# Fitting a minibinder to tRNA-specific adenosine deaminase

A protein surface that mixes greasy and charged side chains poses an awkward chemical problem. A binder has to cover the nonpolar parts closely, yet every charge it buries loses some of its surrounding water and may need a partner in return. This site on bacterial tRNA-specific adenosine deaminase was such a surface, with a helix, a strand and a loop presenting aromatic, aliphatic, acidic and basic groups close together.

Target sequence: MSAQQADAFWMRQALALAEFAQSQGEVPVGAVLVQGGQRIACGWNRVITDRDPSAHAEVVALRAGAQVLNNYRLLDTTLYVTLEPCPMCAGALVHARVSRVVFAAADPRAGACGSLFNLCRSPLLNHQLQLTGGVLAEESRALLQGFFNVRR

Starting minibinder, 71 residues: QNGWRMKVELLRDVKTGKKGAKLHRISKSNGTVSYILVEYDPDNPSISPTPRVISREEAERLLADPRFRRQ

The two are predicted to dock like this:
Amino acid sequence: MSAQQADAFWMRQALALAEFAQSQGEVPVGAVLVQGGQRIACGWNRVITDRDPSAHAEVVALRAGAQVLNNYRLLDTTLYVTLEPCPMCAGALVHARVSRVVFAAADPRAGACGSLFNLCRSPLLNHQLQLTGGVLAEESRALLQGFFNVRR
Amino acid sequence: QNGWRMKVELLRDVKTGKKGAKLHRISKSNGTVSYILVEYDPDNPSISPTPRVISREEAERLLADPRFRRQ
């Protein structure tokens, strides 16, 4: 399996979790945390469900991954997420020492991995992630547009 | 939005020992099907459930398991 095929494979799983989040009345964002080619944790947006403003898919996946690895530092991991991380989630990825983040749709309104900021790659921080965007972006954007019902 | 509909069904919700599991099926009008297994602690509802995507084969095996028939 090529690296591009592996990225698409994991992003399809993140998209399934995003679709599940939509069915639960959440913003449709899903995430999968991978280490050594193995899925170690999943997350989906749970802000409304948990009444927790920080319960984005990325944070949910990072917390679950920390339990699996018994460590808040998630070395040698890749996080796949269907929407570009916001500043909160980008900061969490840096703090957790995640090695790579892969996202589907860019977020021009709040994205912190290239759109408004680039916290994932900032030389001012003590850790930089490898960054890949655009994986299955059209599918993710369609799901988000359908959820927000944004039309002119 | 038009032409693509998504249906989410709870197929099973079972408790085995100290563990709970909900099996959901996501079906789209284009024939695509995904399965989400959500593991939870029935004795500690404050613990966030743990979801994972599983294969159709694993979902079918779970549905055939006698412990999953009671739902």

Each step made one or more replacements in the current lead, meaning the best design up to that point, and was judged against it. All structures and binding effects here were computed, and it would take experiments to confirm them.

## 1. V8A

The predicted binding verdict on V8A in the binder was steady. Valine, on the first strand, had rested against target F20 and S23, while alanine only grazed S23. Binder M6 picked up contact with target S23, which may have offset the loss. The starting design remained the current lead.

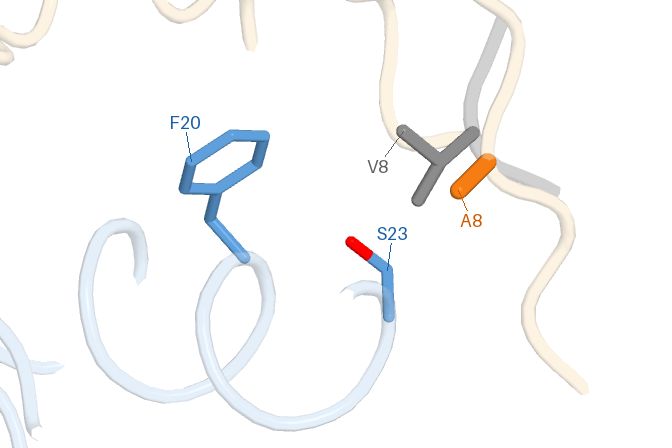
Binder V8A beside target F20 and S23, with the old side chain in gray, the new one in orange and target residues in blue. Each close-up shows one of several predicted models, with close polar atoms joined by dashes; a bond that most other predictions lack is treated as absent in the text.

## 2. S48R

Predicted affinity for the target improved greatly after S48R. This binder loop serine had only brushed target R46 and D50. Arginine lay against target R46 and V60 and formed salt bridges with D50 and D52, although it also came near the positive charges of R46 and R63. Elsewhere, binder I36 lost contact with target F20.

Fuller contact with this patch probably explained the gain, though the shares of charge and packing could not be separated. S48R was carried forward.

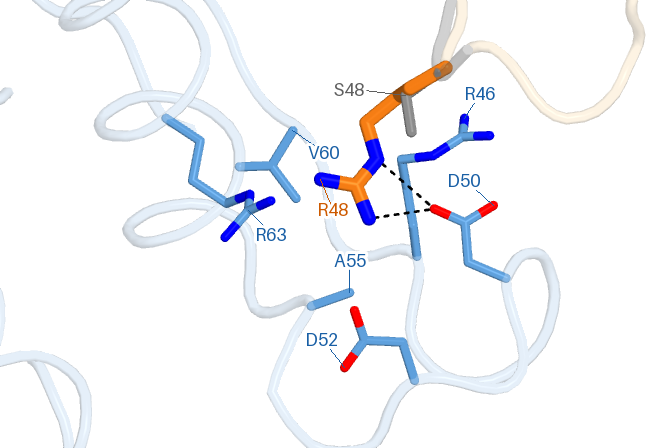
Binder S48R among target R46, D50, D52, V60 and R63.

## 3. R52W

R52W sent modelled binding sharply downward. On the binder's fourth strand, arginine had touched target R39 despite their like charges. Tryptophan kept that contact, removed the repulsion and reached target C42, while binder V53 gained target A16. These apparently helpful changes did not explain the result. The current lead kept R52.

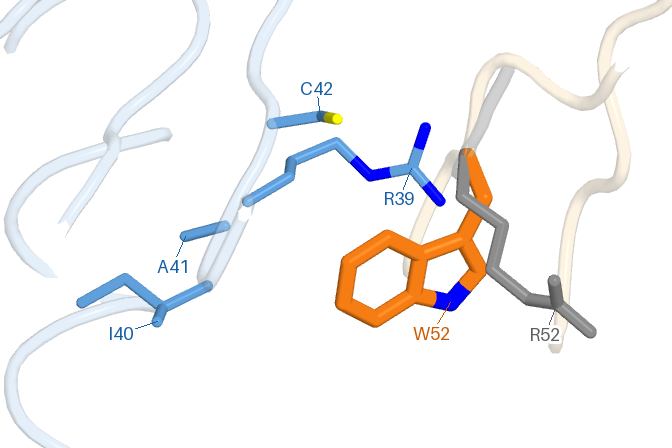
Binder R52W beside target R39, I40, A41 and C42.

## 4. K28R

For K28R in the binder, the computed verdict was improved binding. Lysine on the second strand had leaned on target E19 and formed a salt bridge with it, and arginine did the same. Binder I26 lost contact with target F20. Arginine's broad, flat guanidinium group may have paired better with the carboxylate, although the kinds of contact were unchanged. K28R joined S48R in the current lead.

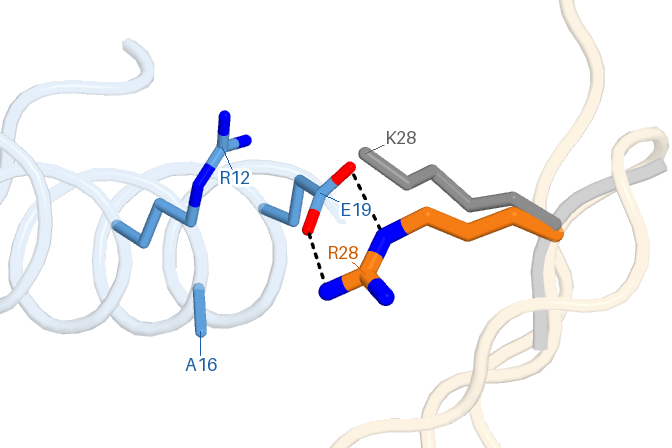
Binder K28R near target R12, A16 and E19.

## 5. M6I

Expected affinity was essentially unchanged after M6I. Methionine on the binder's first strand had spanned target E19 and Q22, whereas the shorter, branched isoleucine reached only E19. This suggested that the contact with Q22 contributed little. M6 stayed in the current lead.

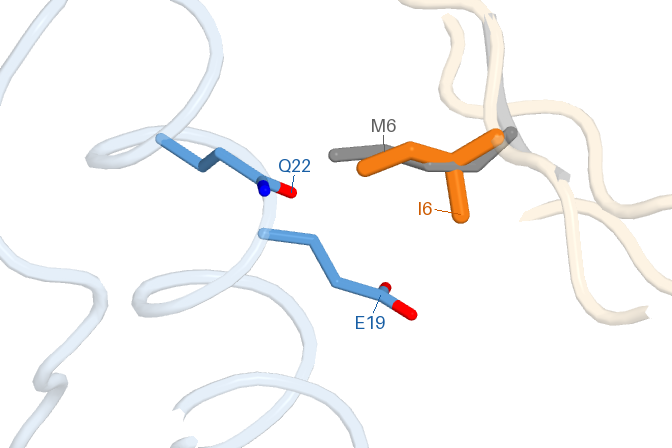
Binder M6I beside target E19 and Q22.

## 6. R28Y

With R28Y, the direction of predicted binding was steeply downward. Binder R28 had supplied both packing and a salt bridge at target E19. The tyrosine variant could not be placed reliably on the target, so its contacts were unknown. Loss of a positive partner for E19, which both lysine and arginine provided, was a plausible cause. R28 was retained.

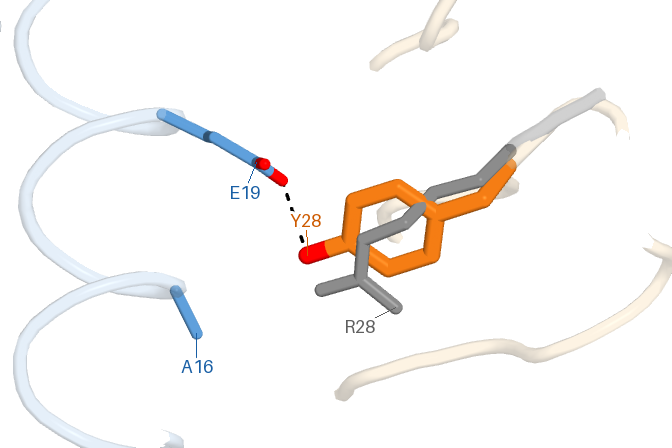
Binder R28Y near target A16 and E19.

## 7. R28K and R48P

The modelled verdict on R28K with R48P was much worse binding. Binder K28 preserved the salt bridge to target E19, but proline made no lasting contact where R48 had engaged target R46, D50, D52 and V60. Binder I26 traded target A16 for F20, and binder I36 gained target L17.

Returning to lysine undid an earlier gain, and proline's lost contacts probably added to the cost, though its effect was not isolated. Neither replacement was kept.

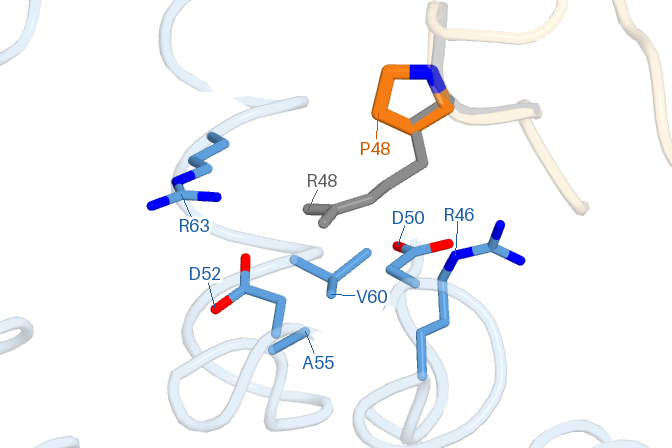
Binder R48P among target R46, D50, D52, V60 and R63.

## 8. S34V and P49I

Computed affinity was greatly reduced after S34V and P49I. Binder S34, on the third strand, had only skimmed target A16, and loop residue P49 had been equally light on target R46. No dependable bound structure emerged for the variant. Proline restricts the backbone and may have held the loop in shape, but either replacement could have been responsible. Both were dropped.

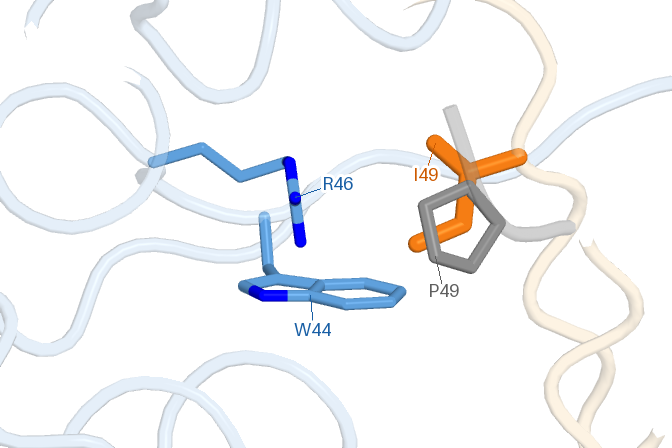
Binder P49I beside target W44 and R46.

## 9. V8M

V8M moved predicted binding far downward. Methionine on the binder's first strand touched target F20 and S23, as valine had, but other contacts shifted. Binder H24 lost target F20, and binder R48 lost target V60 and its salt bridge to target D52. New packing appeared between binder W4, R48 and P51 and target L143, D50 and F20, respectively.

The longer side chain may have nudged the whole binder into a poorer fit. V8 stayed.

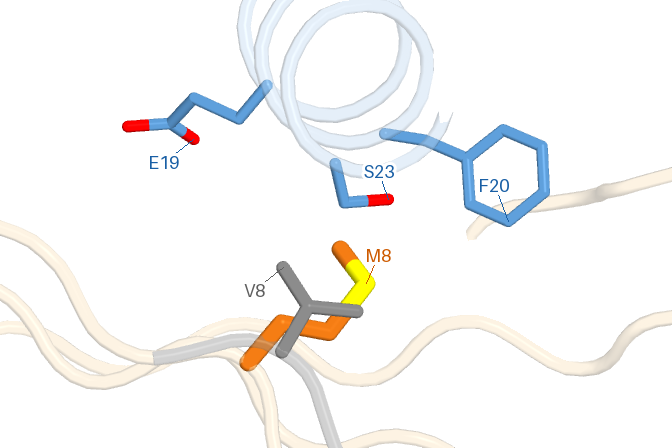
Binder V8M near target E19, F20 and S23.

## 10. V8Q

The predicted verdict on V8Q in the binder was worse binding. Glutamine also preserved the contacts with target F20 and S23, while binder M6 gained target S23 and binder I26 moved from target A16 to F20. With alanine tolerated and both longer residues penalized, position 8 appeared to suit a short side chain. The current lead was unchanged.

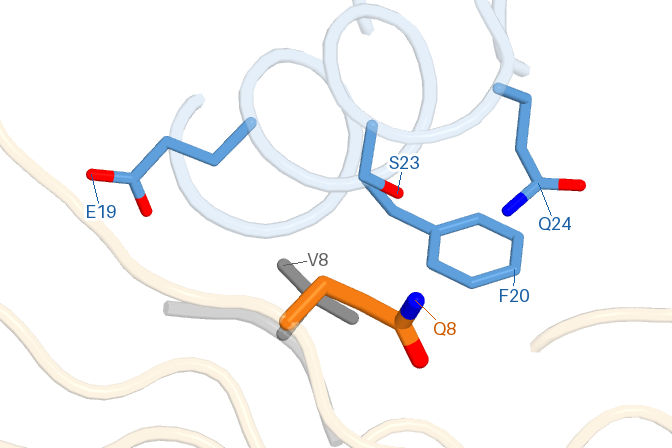
Binder V8Q near target E19, F20, S23 and Q24.

## 11. R48Y

Modelled affinity fell a long way after R48Y. Tyrosine in the binder loop met target D50 and V60 and hydrogen-bonded to R63, but gave up arginine's salt bridges and its packing against target R46. Binder V53 also lost target L17. The rigid ring's new contacts apparently did not make up for those losses, and the replacement was not kept.

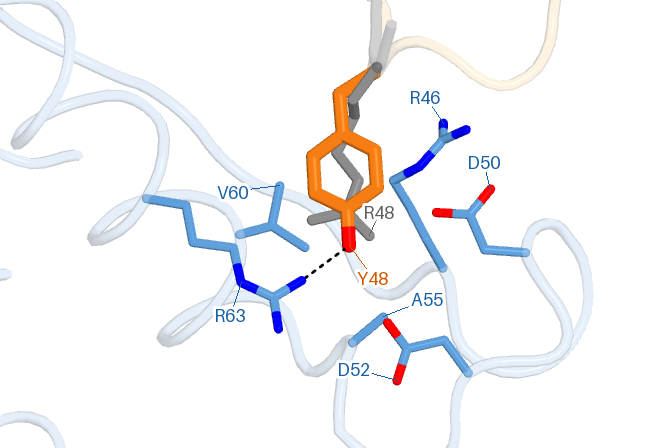
Binder R48Y among target R46, D50, D52, V60 and R63.

## 12. V53K

For V53K, expected binding headed sharply downward. Valine on the binder's fourth strand had nestled against target Q13 and L17, with a backbone hydrogen bond to target R39. The lysine variant had no trustworthy bound arrangement. A long, positive side chain probably suited this partly nonpolar spot poorly, especially near a target arginine. V53 was retained.

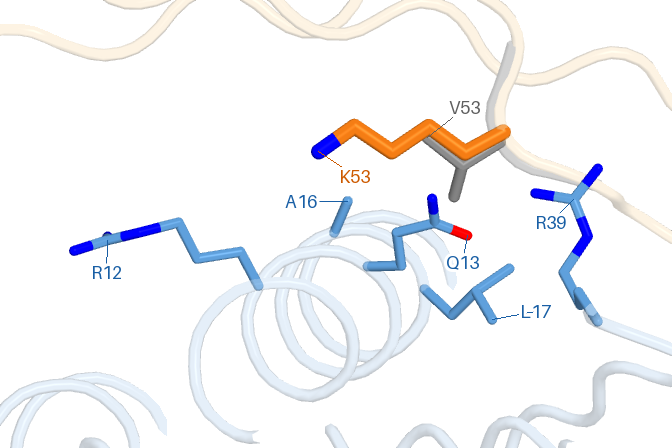
Binder V53K laid onto the earlier design's pose, near target R12, Q13, A16, L17 and R39.

## 13. I36F

The computed verdict on I36F in the binder was much weaker binding. Isoleucine on the third strand had sat against target A16, and with phenylalanine the binder's placement became uncertain. Both residues are hydrophobic, so size or shape was the likelier problem: the ring may not have fitted so close to the target helix. I36 stayed.

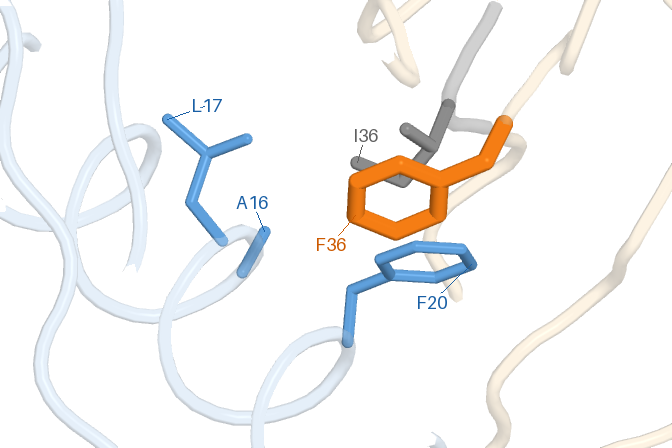
Binder I36F beside target A16, L17 and F20.

## 14. S34D

Predicted affinity remained about the same after S34D. Aspartate on the binder's third strand made fuller contact with target A16 than serine had, but brought a negative charge near target E19. The extra contact and the repulsion may have cancelled, or both may have been minor. The current lead kept S34.

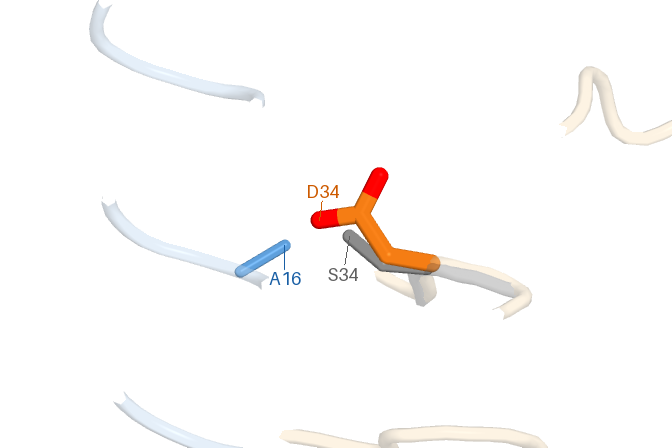
Binder S34D beside target A16.

## 15. V38W

V38W drove modelled binding steeply downward. Valine on the binder's third strand had lain against the ring of target F20, and the tryptophan variant yielded no reliable complex. Aromatic rings can pair well when they have room, but this much larger side chain probably crowded the interface. V38 was retained.

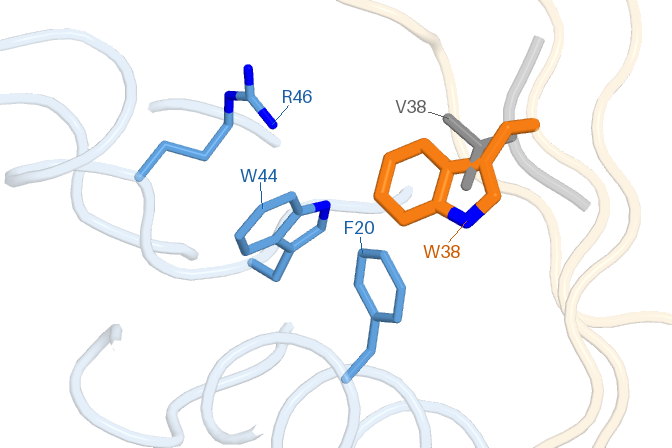
Binder V38W near target F20, W44 and R46.

## 16. R28Y and V53R

For R28Y with V53R, the predicted verdict was far worse binding. Binder R28 had paired with target E19, while binder V53 had touched target Q13 and L17 and made a backbone hydrogen bond to R39. The variant's position on the target was unresolved. R28Y had already been very costly alone, so this step said little about V53R. Neither was carried forward.

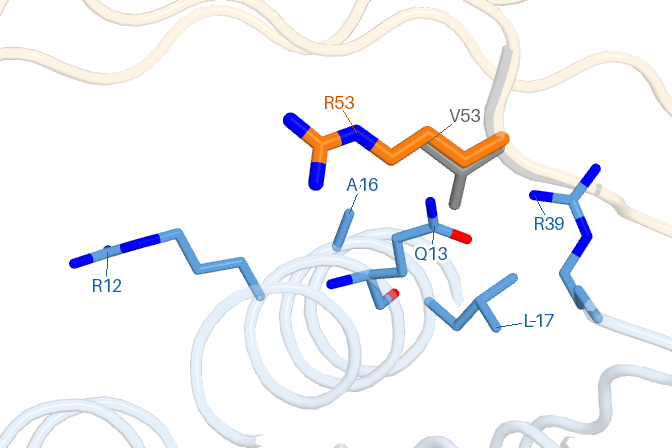
Binder V53R laid onto the earlier design's pose, near target R12, Q13, A16, L17 and R39.

## 17. I26F and V53W

Expected affinity dropped heavily after I26F and V53W. Binder I26, on the second strand, had covered target A16 and E19, and binder V53 had met Q13 and L17 on the same target helix. The new contacts could not be established. Added aromatic bulk may have held the binder's sheet away from that helix, though the two effects were inseparable. Both replacements were discarded.

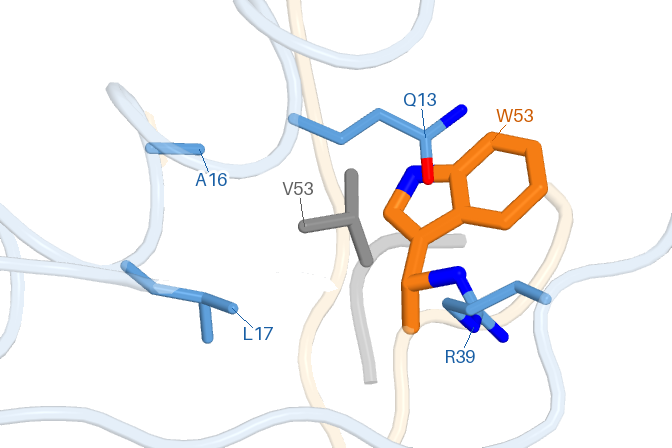
Binder V53W near target Q13, A16, L17 and R39.

## 18. R48V and P51A

With R48V and P51A, the direction of predicted binding was upward. Valine in the binder loop stayed against target R46. It gave up target V60 and the salt bridges to D50 and D52, but also removed a positive charge from beside target R46 and R63. On the fourth strand, binder P51 had touched target L17, C42 and W44, and alanine kept only W44.

Elsewhere, binder P49 and R52 gained packing with target W44 and R39, respectively, while binder V8 lost target F20 and binder V53 lost target L17. Relief of repulsion or an easier backbone fit might have outweighed the losses, but neither replacement could be credited alone. Both entered the current lead.

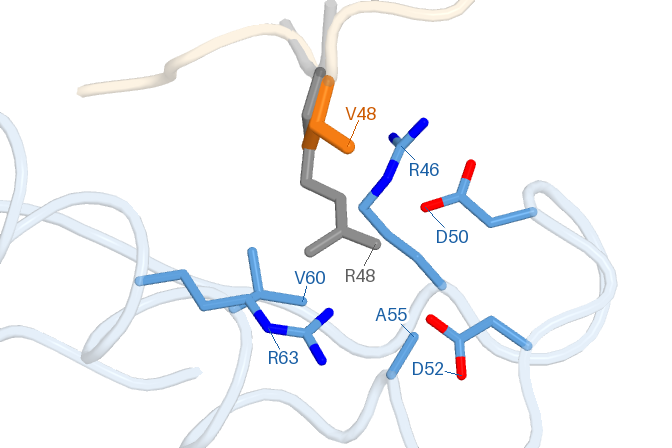
Binder R48V among target R46, D50, D52, V60 and R63.

## 19. I26Y and A51W

The modelled verdict on I26Y with A51W was much poorer binding. Binder I26 had rested on target A16 and E19, and binder A51 on target W44. With large rings at both strand positions, no credible bound arrangement was found. Crowding was a reasonable guess, although it could not be assigned to either position. Neither replacement was kept.

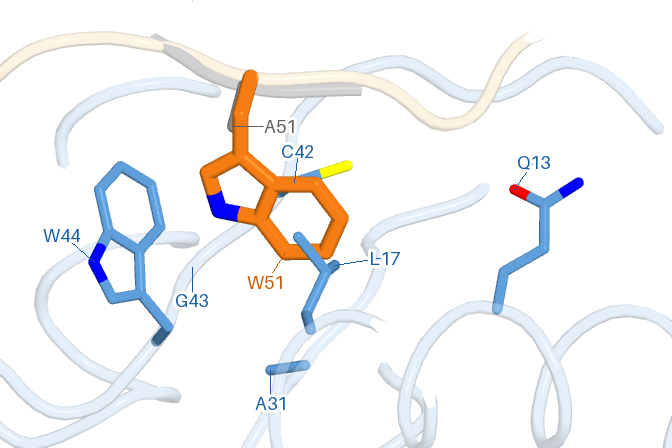
Binder A51W laid onto the earlier design's pose, near target Q13, L17, C42 and W44.

## The best design

The design from step 18 was the best overall, differing from the start by K28R, S48V and P51A. Its predicted binding was far better than that of the starting design, and its interface was modelled with confidence.

Final sequence: QNGWRMKVELLRDVKTGKKGAKLHRISRSNGTVSYILVEYDPDNPSIVPTARVISREEAERLLADPRFRRQ

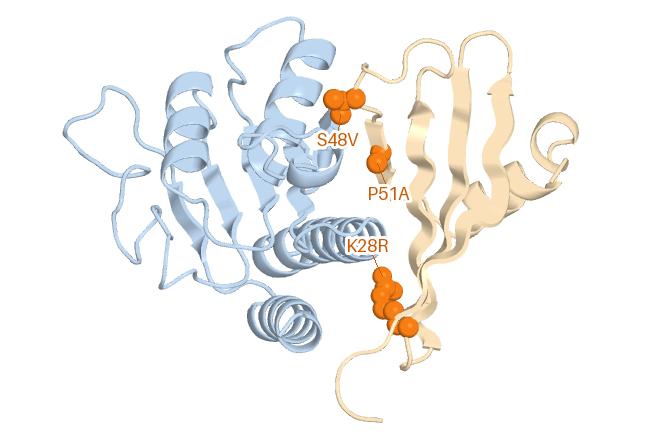
The whole final complex, with the target in pale blue, the binder in pale orange and side chains that differ from the start as orange spheres.

## What this target wants from a binder

The predictions favored a sheet of modestly sized, mostly nonpolar side chains against the target helix. In the best design, binder I26 and I36 covered target A16, with I36 also reaching L17. Binder H24 and V38 met target F20, while binder V8 and V53 met target S23 and Q13, respectively. Target E19 was best served by a positive residue at binder position 28, with arginine ahead of lysine, and it also received a hydrogen bond from binder W4.

Beside the helix, binder V48, P49 and A51 covered target W44 and R46. Both favored residues at position 48, arginine and valine, lay against R46, and salt bridges there were dispensable when valine came with A51.

The predictions tolerated alanine at binder position 8, isoleucine at 6 and aspartate at 34. They disfavored longer side chains at 8, lysine at 53, and the aromatic replacements tried at 28, 36, 38, 48 and 52. Rings at 26, 51 and 53 also fared badly, as did proline at 48 and S34V with P49I, but these appeared only in pairs. Overall, the models preferred compact packing and a charged partner for target E19 over added bulk.